# Mutating a minibinder against a PhnB-like protein

The target is a PhnB-like domain-containing protein from the Mycobacterium ulcerans group.

Target sequence: MISGTFVLDGVRFIGINGGPQFSFTEAVSFAVNCKDQDEVDYYWDRLTQGGEQSQCGWCKDRFGLSWQIVPDRLYELLSDPDPARAAAATTAMLGMRKIVVAELEEAVNAAGELTR

Starting binder: GKSIEEAIEEMIEMISKRTGEKKDLRVHVLFKPGNPIEELIELAKRLARRGLEIIAIFEGLSEEEIKKILEKLGLPELKVAEEESPEVKLFFAR

The predicted pose of the binder on its target:
């Protein structure tokens, strides 16, 4: 699997012609970086109104567009240099719908205690 | 009714209201056999010009096919992210 990241100077975006819903929701999605749980809760509630909730921070809005609502802390925990702590964060996230930072912290802290 | 761009703008504006500034948004675009590659290239370019960070994910494509897509995206500095990056891991979390 190969992926790439790029950024361009901002210019007006023009929507694509509508194709089958599955093509866009499978091929295009969005991620929102949130500074804390209040932002996660705010965007999760608004984006899922008239849409649907899914796993691991994923949801669909009322237009069928896929979004992932991600607290900055999750990136930090998934990148923990201690493999046991990073694995605990991953396992906890896989059991969630909306991401809950406190639950991530609890799982990671418990893993750190086991390695004492 | 509403075009896809108008729907995206509406959701971006709703998201931005909490901070009073445009939020950092990343757009994942999956390039694989069976996906509408040319339409996705044009969409990615339009969203990138709006200032969104684009994460291009390539699956099941040859190096030559990927090179052609990168050329059409017109990016002077595109780096292939490793599979281990948090962005890729989160994209595949289900």
């Amino acid at each position: 699997m190969i992926s790439g990241t790029f950024v361009l100077d901002g210019v007006r975006f023009i929507g694509i012609n509508g194709g089958p819903q599955f093509s866009f929701t499978e091929a295009v999605s969005f991620a929102v970086n949130c500074k804390d749980q209040d932002e996660v809760d705010y965007y999760w509630d608004r984006l899922t109104q008239g849409g649907e909730q899914s796993q691991c921070g994923w949801c669909k809005d009322r237009f069928g567009l896929s979004w992932q609502i991600v607290p900055d802390r999750l990136y930090e925990l998934l990148s923990d240099p201690d493999p046991a702590r990073a694995a605990a964060a991953t396992t906890a996230m896989l059991g969630m719908r909306k991401i809950v930072v406190a639950e991530l912290e609890e799982a990671v802290n418990a893993a750190g205690e086991l390695t004492r | 009714g509403k075009s896809i761009e108008e729907a995206i703008e509406e959701m971006i504006e709703m998201i931005s209201k909490r901070t009073g500034e445009k939020k950092d948004l990343r757009v994942h675009v999956l390039f694989k056999p069976g996906n509408p590659i040319e339409e996705l290239i044009e969409l990615a370019k339009r969203l990138a010009r709006r200032g969104l960070e684009i994460i291009a994910i390539f699956e099941g494509l040859s190096e030559e096919e990927i090179k052609k897509i990168l050329e059409k995206l017109g990016l002077p500095e595109l780096k292939v992210a490793e599979e281990e990056s948090p962005e890729v891991k989160l994209f595949f979390a289900r």

All structures and binding effects here are computed predictions, not experimental measurements.

## Mutant 1: R26E/L90I

R26E/L90I and the starting design, our first incumbent, are predicted to bind about equally. On the binder's first strand, glutamate keeps arginine's hydrogen bonds to target A31 and N33 but no longer reaches target Y75. In the fourth helix, I90 leaves the hydrophobic target patch of V70, L74, Y75, L78 and M93. Binder H28 gains a hydrogen bond to target Q68, which may partly compensate. The incumbent stays.

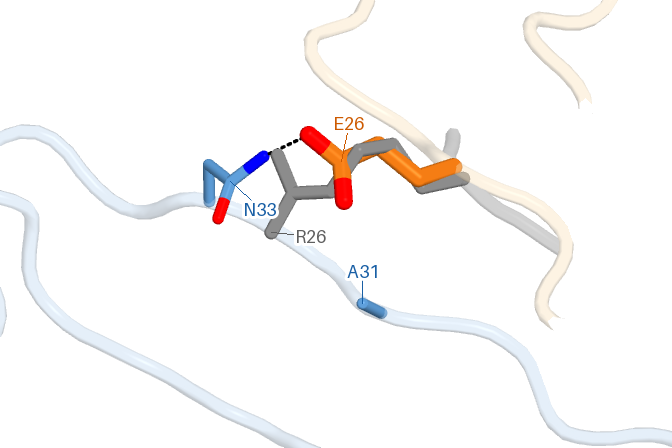
R26E beside target A31 and N33, with the old binder overlaid on the new pose (old side chain gray, new orange, target residues blue). Dashes in these pictures mark polar contacts in a single prediction; only those that persist from model to model count as bonds in the text.

## Mutant 2: I15W/R26Y

I15W/R26Y is classified as affinity-reducing in the prediction. In the binder's first helix, W15 still rests against target Y43 and L47 but loses target W67 and the backbone hydrogen bond to Y43. Binder Y26 lacks arginine's hydrogen bonds to target N33 and Y75. Either ring may fit poorly, and neither is kept.

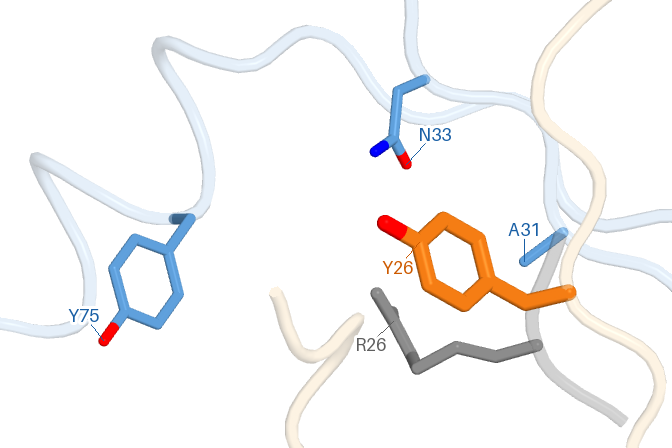
R26Y with target A31, N33 and Y75.

## Mutant 3: A7G/R50F/E83L

Under A7G/R50F/E83L, interaction with the target is predicted to be strongly disfavoured. Binder A7 lies against target F63, which glycine only grazes, and nearby binder K2 and I4 lose target F63 and F24. Glycine may loosen the first helix, although positions 50 and 83, without lasting target contacts, could act through the fold.

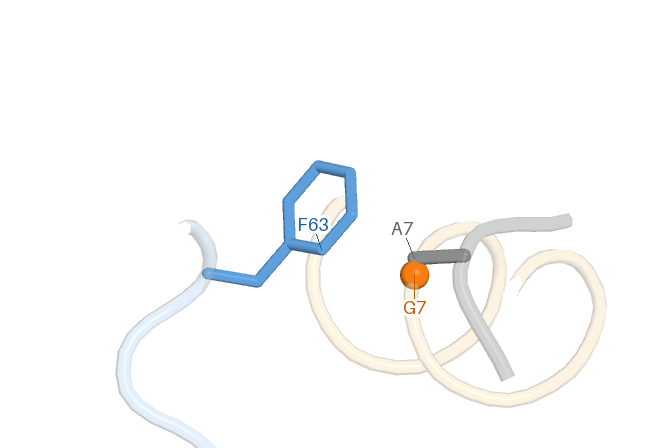
A7G beside target F63, with the old binder overlaid on the new pose.

## Mutant 4: R26W/L90Y

Against the target, R26W/L90Y is predicted to perform worse than the incumbent. Binder W26 retains only the backbone pairing with target A31, while Y90 trades leucine's hydrophobic patch for target I14. Binder F91 and A93 also lose their packing on target W58 and C56, suggesting that the fourth helix is displaced.

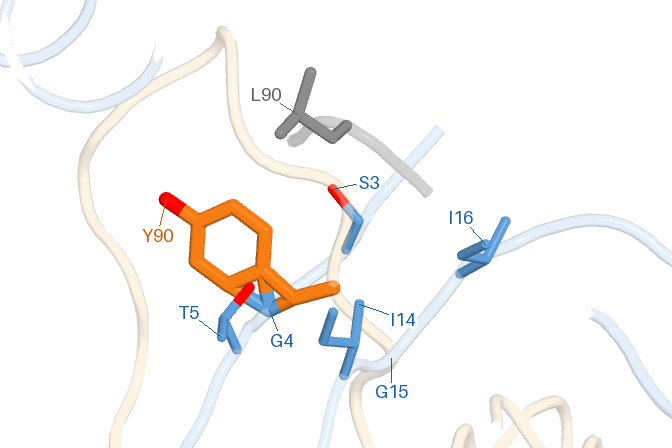
L90Y near target S3 to T5 and I14 to I16, with the old binder overlaid on the new pose.

## Mutant 5: H28Y/I57S

H28Y/I57S and the incumbent are expected to bind about the same. Binder Y28 preserves backbone pairing with target S29 but loses histidine's additional hydrogen bond there and its contact with target A31. On the second strand, S57 merely brushes target T5 and F6. New packing elsewhere, including binder P36 on target F24, may offset the losses. Neither mutation is retained.

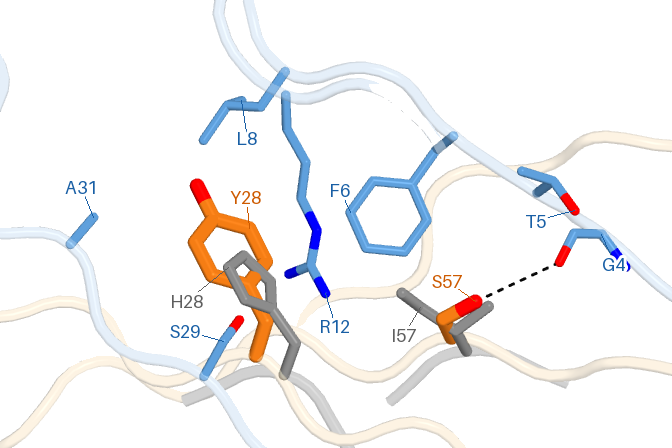
H28Y/I57S with target residues including T5, F6, S29 and A31, with the old binder overlaid on the new pose.

## Mutant 6: L25E/I57L

The predicted classification of L25E/I57L is strongly affinity-reducing. No reliable pose emerges, so the new contacts are unknown. In the incumbent, L25 sits against target V32 and I57 has no stable target partner. Burying a charge at position 25 is a plausible cause, though an effect of I57L cannot be excluded.

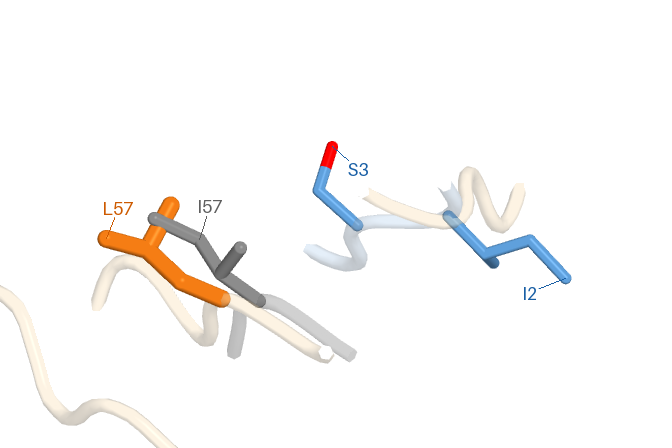
I57L near target I2 and S3, with the mutant overlaid on the earlier design's pose.

## Mutant 7: M11Q/L25I/H28F

With M11Q/L25I/H28F, interaction with the target is predicted to be favoured. In the first helix, Q11 keeps methionine's packing against target F63 and W67 and adds a hydrogen bond to target D61. An amide seems well suited to this meeting of aromatic rings and a carboxylate.

On the first strand, I25 contacts target F30 where leucine met V32, and F28 maintains backbone pairing with target S29 and packing on A31. The gain comes despite binder R26 losing its hydrogen bonds to target N33 and Y75. No single mutation can be credited, and all three enter the new incumbent.

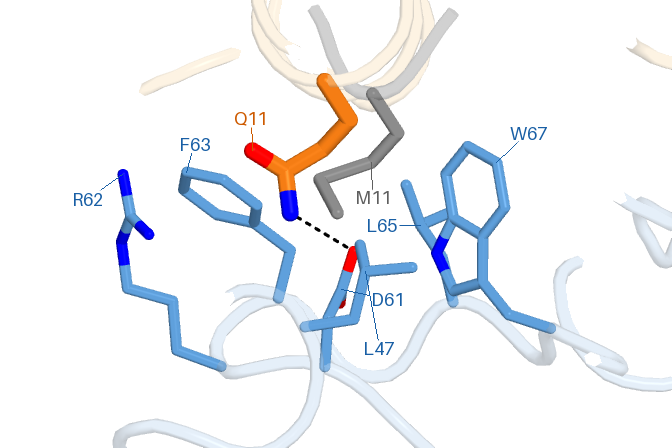
M11Q among target L47, D61, R62, F63, L65 and W67.

## Mutant 8: I15K/S62H

I15K/S62H performs worse than the incumbent in the prediction. Binder K15 gains a salt bridge to target E39 but loses isoleucine's contact with target W67, and binder Q11 parts from target F63. Loop position 62 has no steady partner either way. The salt bridge probably fails to repay the cost of placing a charge in a hydrophobic site.

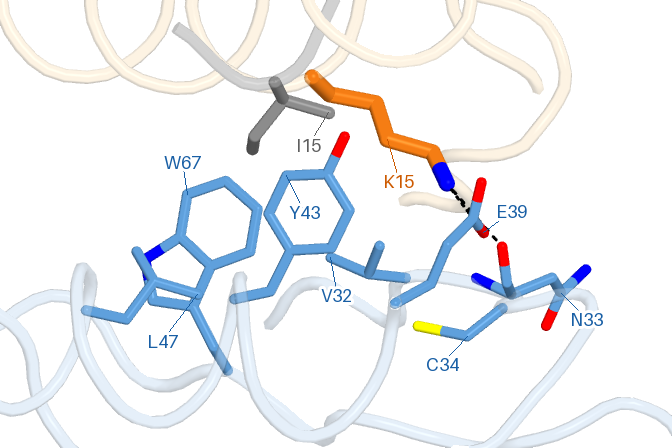
I15K with target residues including V32, E39, Y43 and W67.

## Mutant 9: E87R/F92Y

Compared with the incumbent, E87R/F92Y is predicted to bind about as tightly. In the fourth helix, R87 gives up glutamate's contact with target Y75, and Y92 only skims target L8. Binder L90 loses contacts while binder K79 gains a salt bridge to target D9, perhaps an even exchange. The incumbent stays.

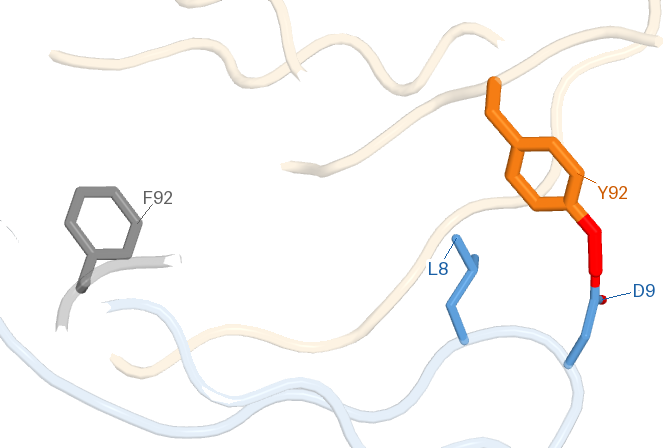
F92Y near target L8 and D9, with the old binder overlaid on the new pose.

## Mutant 10: N35Y/F92Y

N35Y/F92Y is predicted to be affinity-enhancing. Binder loop residue N35 hardly reaches target A27, whereas tyrosine lies against target F22 and A27 and hydrogen-bonds to target E26. A ring with a polar tip suits such a mixed surface. In the shifted pose, binder R26 recovers its bonds to target N33 and Y75, and binder R94 bonds to the backbone of target T25.

Y92 has no lasting target contact, so Y35 is the likelier contributor, but it is never tested alone. Both mutations are carried forward.

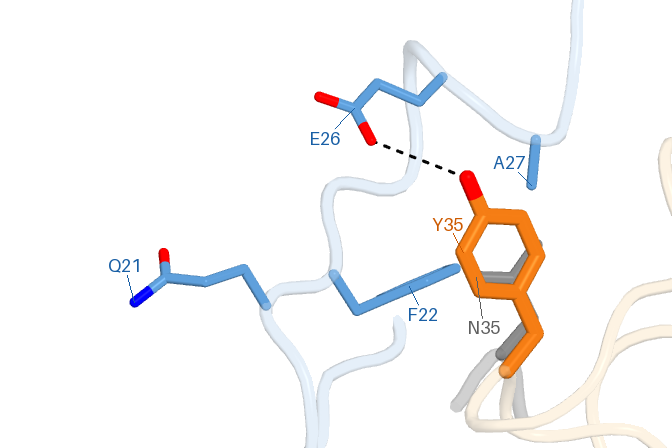
N35Y with target Q21, F22, E26 and A27, with the old binder overlaid on the new pose.

## Mutant 11: R26E/E77N/L90I

Under R26E/E77N/L90I, binding is expected to be disfavoured. Binder E26 holds target N33 but loses Y75. The incumbent's L90 now rests on target C56 and V70, with a backbone hydrogen bond to target W58; I90 only grazes target Q68. Isoleucine branches close to the backbone and may suit this helical site less well. Loop position 77 makes no steady contact.

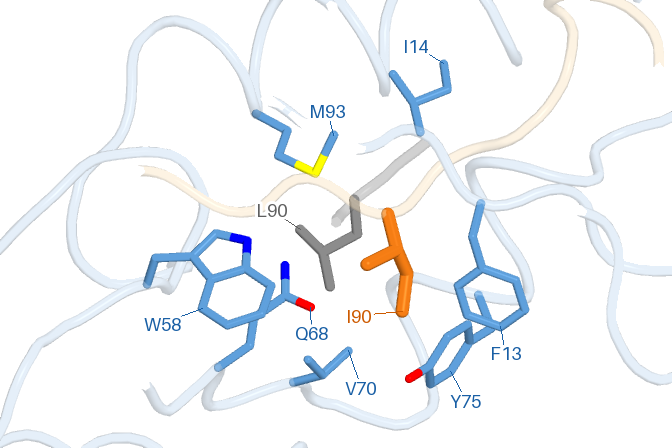
L90I with target residues including W58, Q68, V70 and Y75.

## Mutant 12: R26E/E53P

Against the target, R26E/E53P is modelled as performing worse than the incumbent. Binder E26 keeps its backbone pairing but bonds to neither target N33 nor Y75, perhaps because it lacks arginine's reach and hydrogen-bond donors. Position 53 has no stable target partner, although proline could disturb the binder's second strand.

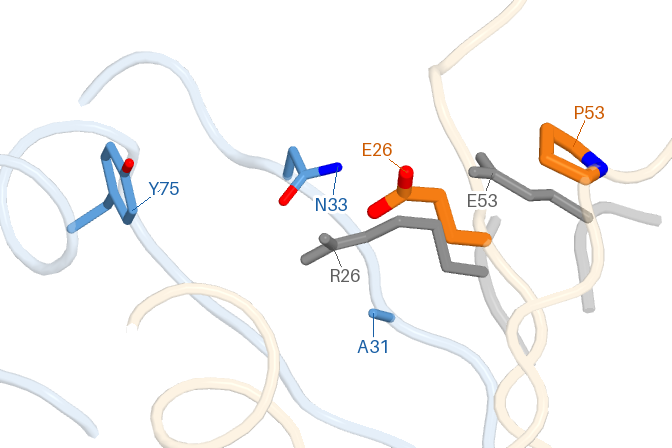
R26E/E53P with target A31, N33 and Y75.

## Mutant 13: E53P/L90I

Set against the incumbent, E53P/L90I is predicted to bind more weakly. Binder I90 exchanges target C56, W58 and V70 for F6, while P53 again makes no steady contact. Binder R26, though unchanged, loses its bonds to target N33 and Y75, showing how a shifted pose can affect unmutated positions.

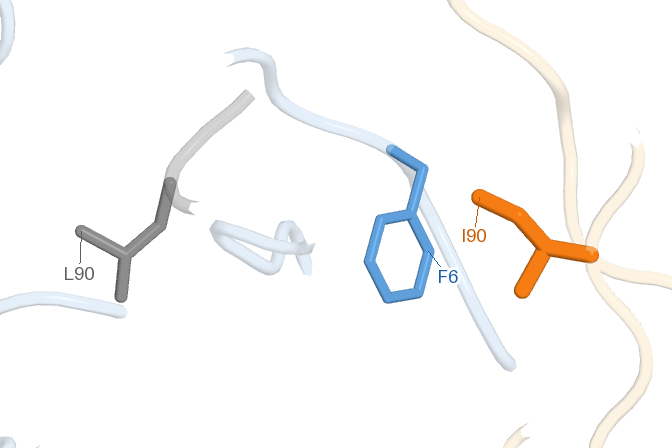
L90I beside target F6, with the old binder overlaid on the new pose.

## Mutant 14: R26E/L90I

On this incumbent, R26E/L90I is computed to be affinity-reducing. Binder E26 keeps only its backbone bond to target A31, and I90 scarcely reaches target F6. The same pair is about neutral in the starting design, so its cost evidently depends on the surrounding sequence and pose.

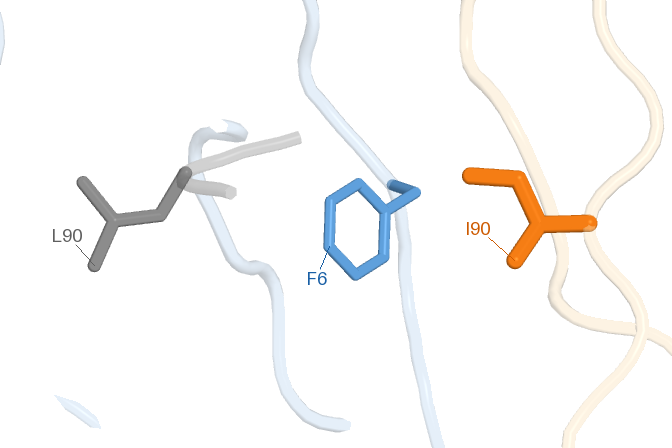
L90I near target F6, with the old binder superposed on the new pose.

## Mutant 15: E9D/E77N

With E9D/E77N, interaction is predicted to be disfavoured. Neither binder position steadily touches the target, and the one contact change, binder L40 gaining target F24, does not explain the result. Aspartate's lower helix propensity might weaken the first helix.

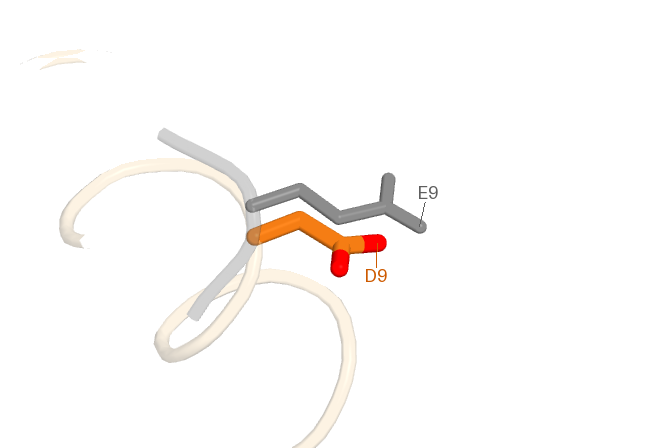
E9D, with no target residue close enough to draw.

## Mutant 16: R26L/V27S/F28S

R26L/V27S/F28S is predicted to perform far worse than the incumbent. The first strand keeps its backbone bonds to target A31 and S29, and S27 still touches target F30. However, L26 cannot make arginine's side-chain hydrogen bonds, and S28 loses the packing on target A31. Backbone pairing alone appears insufficient, and two serines may also destabilize the strand.

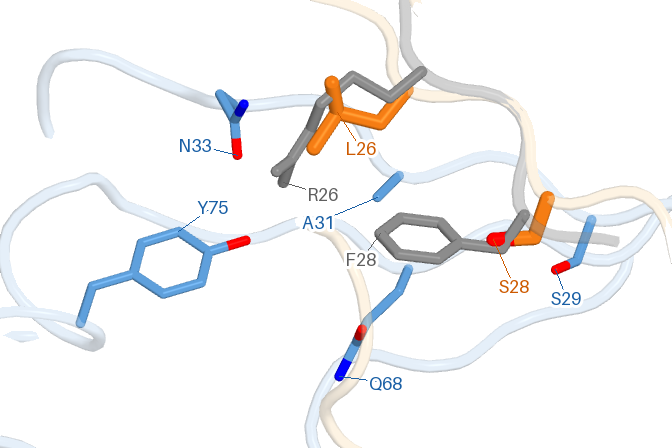
R26L and F28S with target S29, A31, N33, Q68 and Y75.

## Mutant 17: I4L/L90I

Relative to the incumbent, I4L/L90I is expected to bind more weakly. In the first helix, L4 retains target F24 but loses L65. Binder I90 again leaves leucine's site, and R26 loses its bonds to target N33 and Y75. Either mutation could contribute.

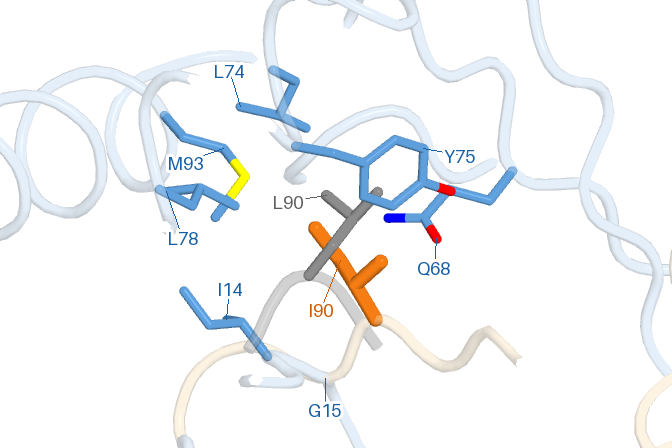
L90I with target residues including Q68, L74, Y75, L78 and M93.

## The final design and the target's preferences

The best design is mutant 10, which carries M11Q/L25I/H28F/N35Y/F92Y. It is predicted to bind far better than the start, with a confidently modelled interface.

Final binder: GKSIEEAIEEQIEMISKRTGEKKDIRVFVLFKPGYPIEELIELAKRLARRGLEIIAIFEGLSEEEIKKILEKLGLPELKVAEEESPEVKLFYAR

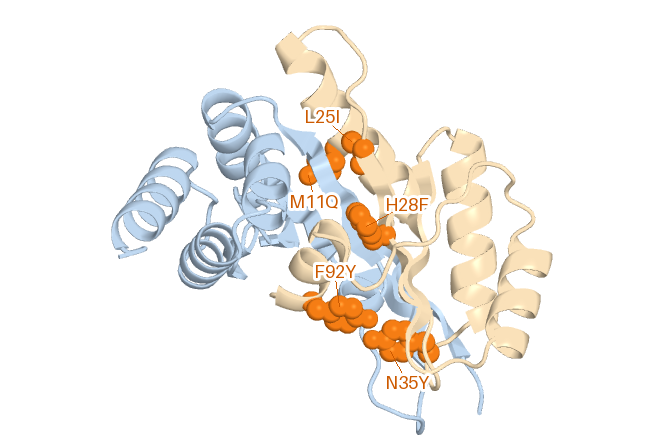
The final complex, with the target pale blue, the binder pale orange and side chains that differ from the start as orange spheres.

The predictions favour a binder strand whose residues 26, 28 and 30 pair with the backbone of target A31, S29 and A27. Its preferred side chains are hydrophobic at 25, 27 and 28, with arginine at 26 to reach target N33 and Y75.

Along the first helix, they favour nonpolar I4, A7, I8 and I15 against target F24, F63, F30 and W67, respectively, and an amide at 11 beside target D61. Binder E10, R18 and K23 add salt bridges to target R62 and E39. Tyrosine at 35 suits target F22, E26 and A27, and leucine at 90 suits target C56 and V70.

Because the mutations come in groups, the cautions are inferences. The predictions argue against glycine at 7, charge at 25, lysine or tryptophan at 15, serines at 27 and 28, and replacing R26 or L90 once the rest of this interface is in place.